A phenylalanine that follows two prolines in a loop marks this site on an acyl-CoA transferase from a Gammaproteobacteria bacterium. Nearby lie helical alanines, tyrosines, acidic residues and an arginine-rich loop. Every structure and outcome here is predicted, not measured.

Target: MKNMFSTSCCTTPEEIRALLERAEDAVPQPRREREKPSVALVLHGPEIDIFAIGNYAKYKDIVDLAAKLDAYGIIDVKMCLSTMRRRGLDDDDVPPFVELVPYGPDEIERLKREGYIYL

Starting 88-residue minibinder: DEILERFAEALERAKDSPKEFIEVVRENLAELIEEVGFPGKTRKLIWKIQREMKRLEREELEKVTEEERERVIRLFRELAREHAEERQ

The predicted pose of the binder on its target:
Amino acid sequence: MKNMFSTSCCTTPEEIRALLERAEDAVPQPRREREKPSVALVLHGPEIDIFAIGNYAKYKDIVDLAAKLDAYGIIDVKMCLSTMRRRGLDDDDVPPFVELVPYGPDEIERLKREGYIYL
Amino acid sequence: DEILERFAEALERAKDSPKEFIEVVRENLAELIEEVGFPGKTRKLIWKIQREMKRLEREELEKVTEEERERVIRLFRELAREHAEERQ
């Protein structure tokens, strides 16, 4: 089953951490073959700042867990370029493992067509 | 350190086979992150490798170029160098 979590203006760092921890608990081993990730995390609200490199010291535990799960093939972290531009972030301000998508709402619709379900 | 040396050797043997190359990198990257995590000097290199691998995995295998594979190899060599310096 494929799941997605889309952030909003009210999504907190604690909610993101809880999502990542649940995903880690559900898949205890690194995936040996590449499959589509079980969870897509689409960042398109003010909380994208959690993944800004300039804020890494503040959110290290969240970013490191996300990066690990991304490498394990468990989660895909996606960030909306439109939101980045409005908040003054360049591509270099975001960790390279984060996938940049043109417009978060369009990516959400694409994921729905691929069978992802909102958490 | 020993894991990075085994990894580099495996990558060189697999560099002529796009499918084998991608499998080797994925398995060894996961093992590396599990053992080492994201140390400050090497964190961005690991993230760059993650990005490059996701790009390669999304391409059709016949479109994966030797240059793309060599770019990943260069990142791993740089990673191994930085990691060795941290242990001294």

Substitutions are always in the binder. Each variant is compared with its parent sequence, the best design so far.

Q: Binder I33, in helix 2, rests against target K68, and R51, in helix 3, against target P96. What does I33P+R51K do?

A: Predicted affinity falls sharply, and no reliable complex emerges. Lysine keeps the charge, whereas proline removes a helical backbone hydrogen bond, making I33P the likelier culprit.

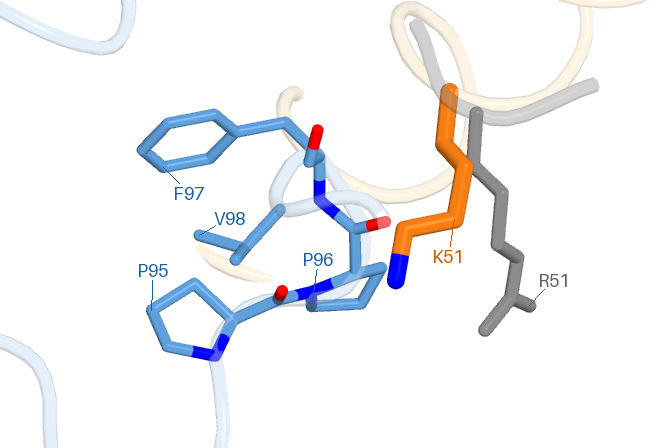
R51K overlaid on the parent's pose near target P95, P96 and F97, with the old side chain gray, the new orange and target residues blue. Only one of the repeated predictions is pictured each time, with dashes for its possible hydrogen bonds; the text goes by what most predictions agree on, which may be fewer bonds.

Q: Binder E23, in helix 2, has no lasting contact; R58, in helix 3, forms salt bridges with target D76 and E99 near positive K78. How does E23R+R58N fare?

A: It scores above the start and becomes the parent. N58 gives up the bridges, R23 grazes target R32, and binder R26 gains a hydrogen bond to the target's A71 backbone. That bond may help, but neither substitution is isolated.

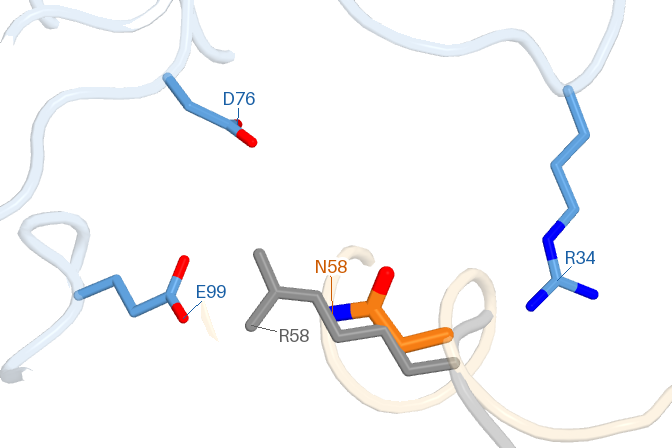
R58N with target R34, D76 and E99.

Q: Neither binder A8, in helix 1, nor N58 holds on to the target. What follows from A8I+N58R?

A: Predicted affinity rises, and both are kept. The restored arginine pairs with target E99, while I8 makes no lasting contact. Since designs have advanced with and without R58, its salt bridge looks useful at most, rather than essential.

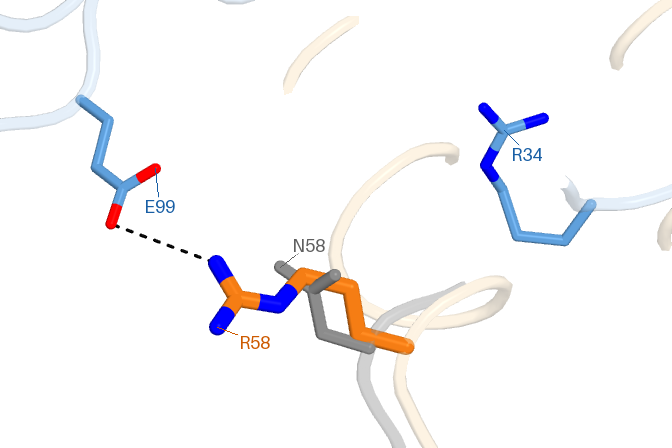
N58R with target R34 and E99.

Q: Binder L29, in helix 2, touches target A71. Q50, in helix 3, contacts target A71 and F97 and hydrogen-bonds to the A67 backbone. Where does L29F+Q50I rank?

A: About level, so the parent stays. F29 still meets A71, and I50 lies against all three nonpolar residues. Binder R26 loses its bond to A71, so better packing may offset lost hydrogen bonds.

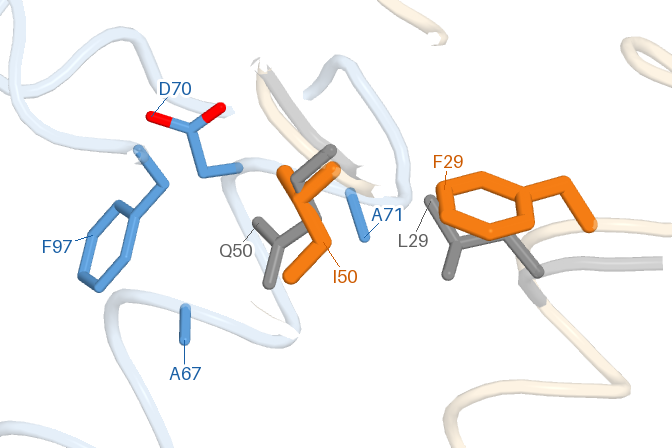
Q50I and L29F with target A67, D70, A71 and F97.

Q: Binder loop residue F38 covers target D64, A67 and K68, and Q50 sits by target A67, A71 and F97. What about F38Y+Q50R?

A: It scores far below the parent, with no dependable pose. A hydroxyl and a bulky charged group may both be hard to bury against these alanines.

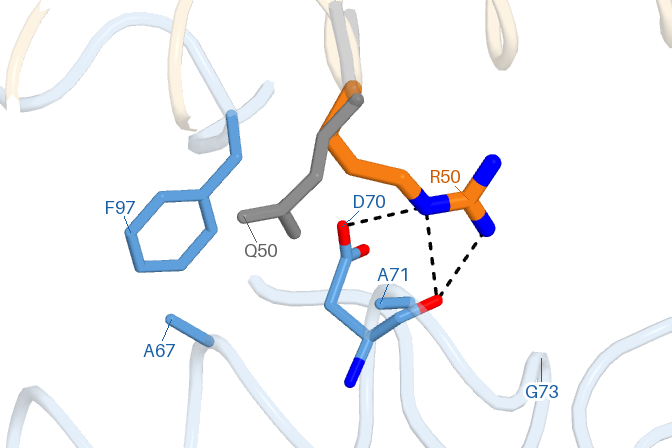
Q50R with target A67, D70, A71 and F97.

Q: Binder R26, in helix 2, leans on target R31, near R34, and bonds to the A71 backbone. E57, in helix 3, brushes target R34. What is expected of R26T+E57W?

A: The pair is predicted to diminish binding greatly. W57 reaches target R31, but T26 loses contact, and binder L29 and I33 slip off target A71 and K68. Threonine is probably too short to replace arginine's hydrogen bond.

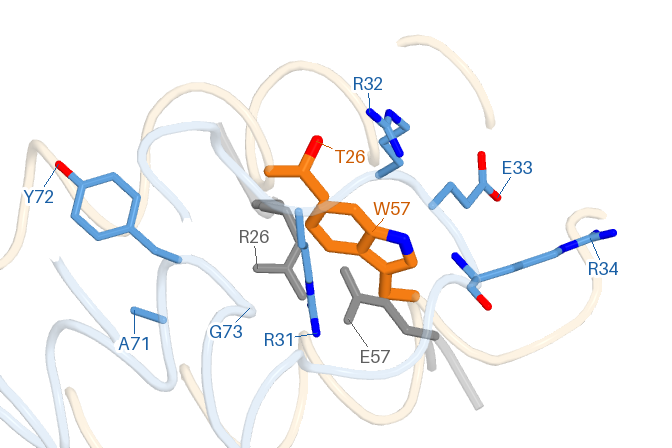
R26T and E57W with target R31, R34 and A71.

Q: Binder R26 bonds to target A71, and F38 spans target D64, A67 and K68. How does R26G+F38L compare?

A: It ranks much lower. G26 only skims target R34, L38 retains just D64, and binder L29 and I33 again lose their partners. Both smaller residues cover less surface, and glycine may also loosen the helix.

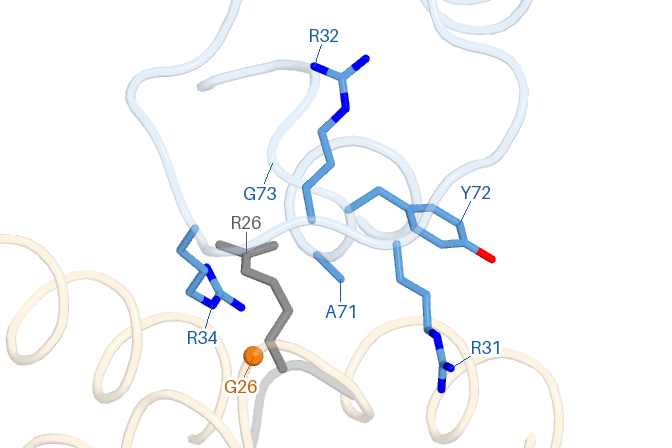
R26G with target R31, R34 and A71.

Q: With binder F38 on target D64, A67 and K68, and E57 just reaching target R34, what does F38I+E57Q bring?

A: A steep fall in predicted affinity. I38 merely grazes target Y56, Q57 loses touch, and binder R26 drops its bond to A71. A branched side chain seems a poor replacement for the flat ring, though the lost negative charge may matter too.

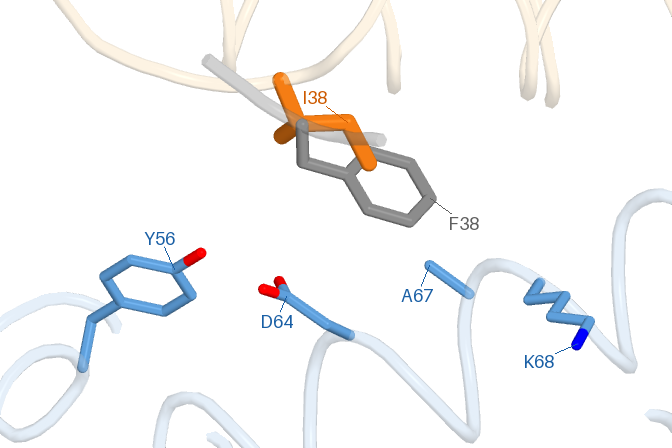
F38I with target Y56, D64, A67 and K68.

Q: Binder E34, in helix 2, lightly touches target Y72, as E57 does target R34; F38 lies over target D64, A67 and K68. How does E34V+F38E+E57Y score?

A: Far below the parent, without a trustworthy complex. E38 would replace a nonpolar ring with negative charge beside D64, one plausible cause among the three changes.

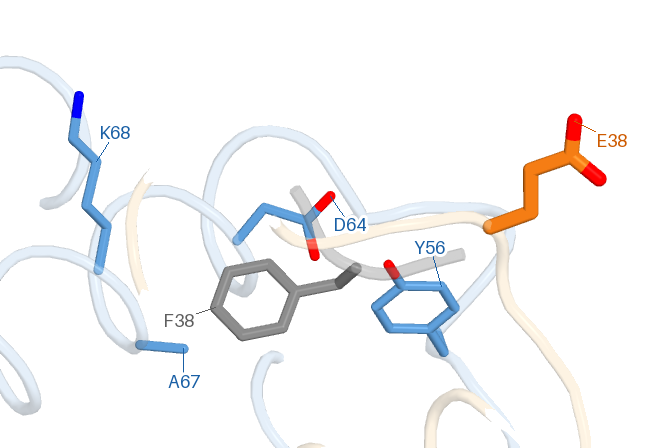
F38E overlaid on the parent's pose near target D64, A67 and K68.

Q: Binder W47, in helix 3, nestles among target Y56, P95, P96 and F97. F38 covers target A67 and its neighbours, and R58 pairs with target E99. What happens with F38M+W47F+R58F?

A: Predicted affinity falls heavily, and the pose becomes uncertain. Phenylalanine may underfill tryptophan's space, and methionine lacks F38's ring. Losing R58 was tolerated earlier, so the other two look more suspect.

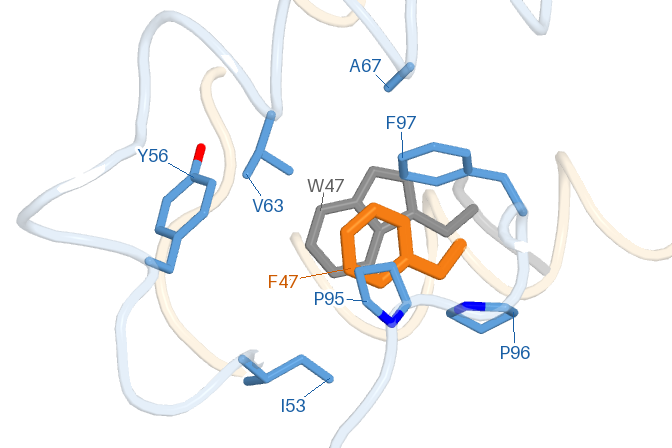
W47F with target Y56, P95, P96 and F97.

Q: Binder K54, in helix 3, forms salt bridges with target D70 and D76 and bonds to the F97 backbone. R26 bonds to target A71, and F38 rests on target D64, A67 and K68. And R26F+F38R+K54I?

A: It ranks far lower, with no credible placement. Isoleucine cannot satisfy the two acids, nor can phenylalanine supply R26's hydrogen bond, while position 38 gains a charge. Any of these could be responsible.

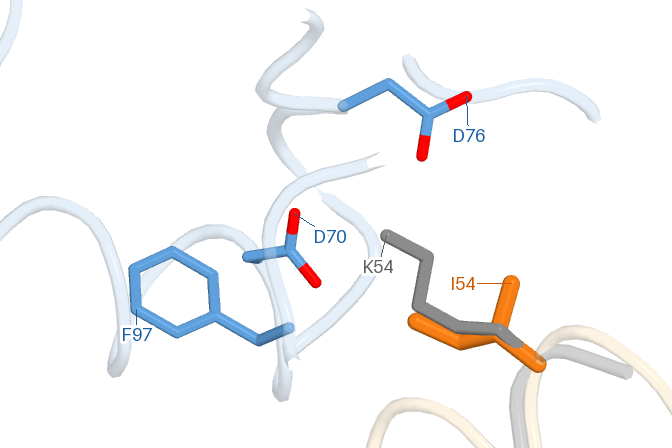
K54I overlaid on the parent's pose near target D70, D76 and F97.

Q: Binder A30, in helix 2, touches target Y72; Q50 meets target A67, A71 and F97; R87, in helix 4, has no lasting contact. What comes of A30I+Q50I+R87Q?

A: The trio is predicted to boost binding and becomes the parent. I30 reaches target P30 and R32 as well as Y72, I50 sits on A71 and F97, and Q87 stays clear. Binder I33 also gains target Y72, and W47 gains target I53. Broader nonpolar packing is the likely benefit, though credit cannot be divided.

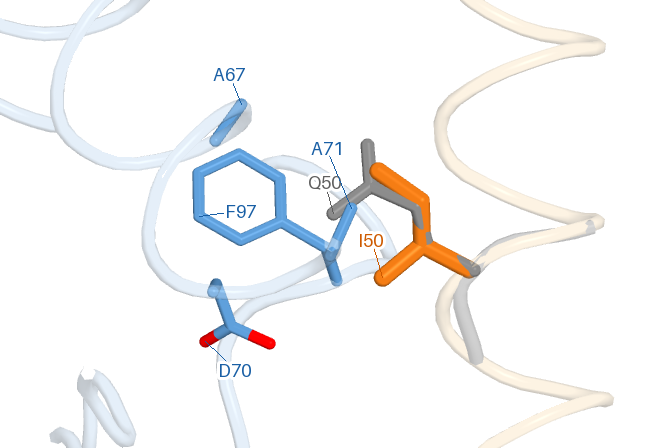
Q50I with target A67, D70, A71 and F97.

Q: Binder I3, in helix 1, and E68, in helix 4, make no lasting target contact. Does I3F+E68A matter?

A: It ranks lower. Neither new residue engages the target, so contacts do not explain the result.

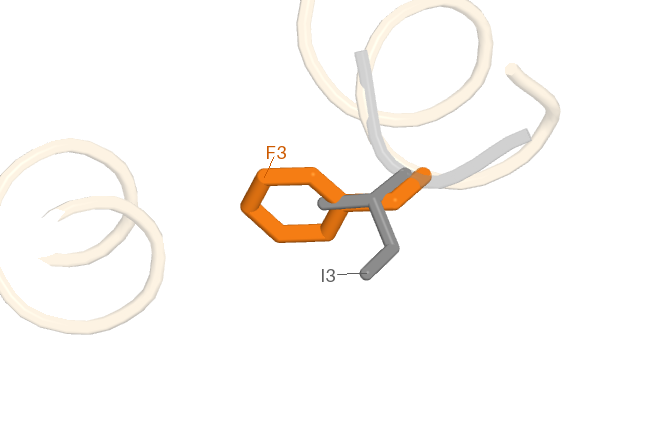
I3F, with no target residue near enough to draw.

Q: Binder L29 now rests on target A71, K48 (helix 3) on target P96, and E57 on target R34. How does L29F+K48L+E57S do?

A: Predicted affinity falls a long way. All three contacts become marginal, binder R26 loses its bond to A71, and I33 leaves target Y72. Short, neutral serine probably suits R34 less well than glutamate does.

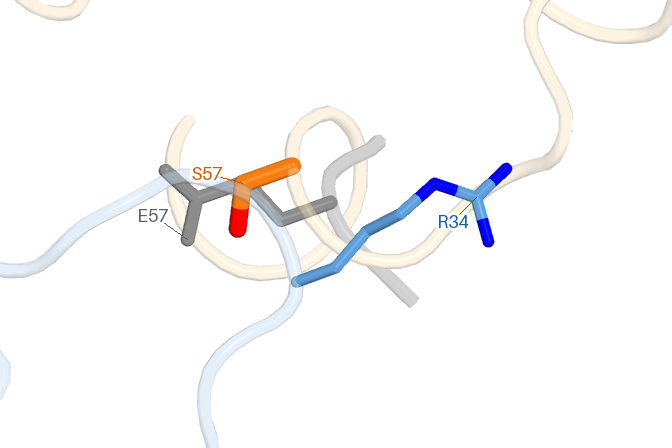
E57S with target R34.

Q: Binder L56, in helix 3, has no lasting contact, while L29 and E57 meet target A71 and R34. Where does L29F+L56Y+E57S land?

A: Far below the parent. F29 and S57 hardly reach their partners, the new tyrosine finds none, and the same R26 and I33 contacts vanish. The repetition suggests a cost from the shared L29F+E57S.

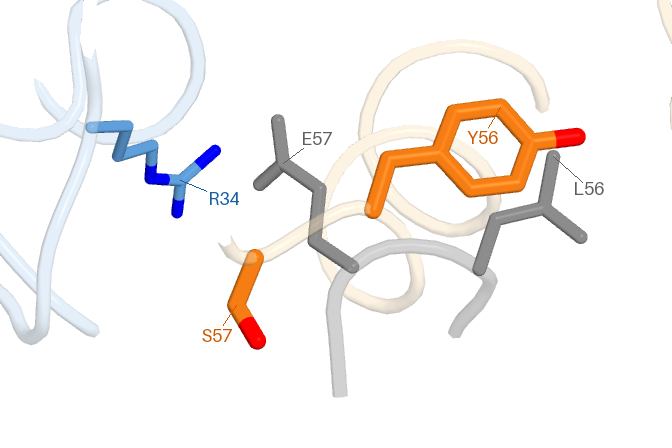
E57S and L56Y with target R34.

Q: Binder P18, in helix 2, and E59, in a loop, are free of lasting contacts; L29 touches target A71. What is the effect of P18V+L29F+E59S?

A: It scores below the parent. V18 and S59 stay unengaged and F29 only brushes A71, although binder R26 gains a bond to the target's Y72 backbone. Phenylalanine seems to offer nothing over leucine, and the milder loss hints that E57S added to the previous two.

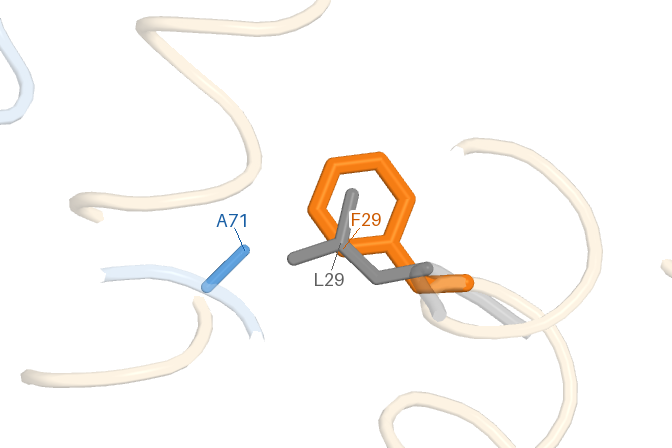
L29F with target A71.

Q: Neither binder L56 nor L79, in helix 4, holds a target contact. How does L56Y+L79V rank?

A: Much lower, with no reliable pose. No direct contact accounts for this; the leucines may support the binder's own fold.

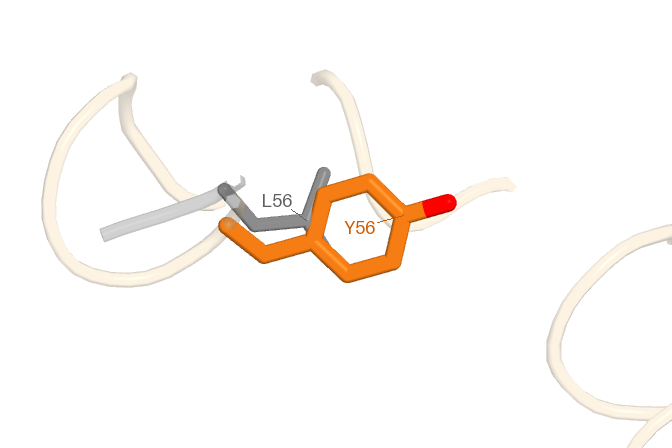
L56Y, with no target residue near enough to draw.

The best design carries A8I+E23R+A30I+Q50I+R87Q, with R58 restored. It ranks far above the start, and its interface is confidently predicted.

Final sequence: DEILERFIEALERAKDSPKEFIRVVRENLIELIEEVGFPGKTRKLIWKIIREMKRLEREELEKVTEEERERVIRLFRELAREHAEEQQ

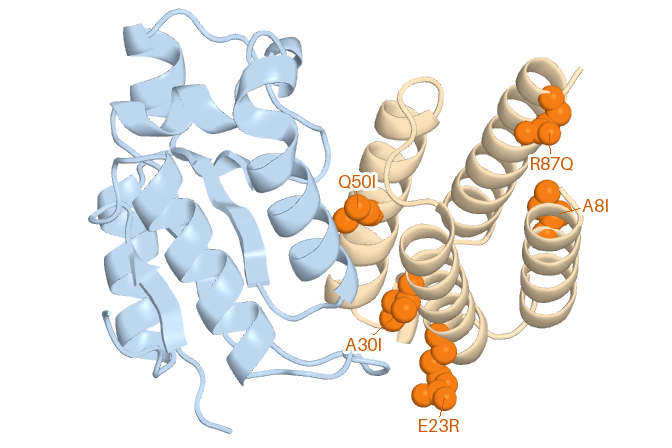
The final complex, target pale blue and binder pale orange, with side chains that differ from the start as orange spheres.

The predictions favor a nonpolar centre: binder W47 among target I53, Y56, P95, P96 and F97, F38 across target D64, A67 and K68, and aliphatic L29, I30, I33 and I50 around target A71 and Y72. Around it they favor long polar side chains: binder R26 bonding to target backbone, K54 between target D70 and D76, E57 beside target R34 and, less critically, R58 at target E99.

They disfavor replacing R26, F38 or E57, shrinking W47, removing K54's charge, and introducing proline at 33, arginine at 50 or tyrosine at 56. Because substitutions always came in groups, these preferences are inferences, firmest where a pattern recurs, as at F38.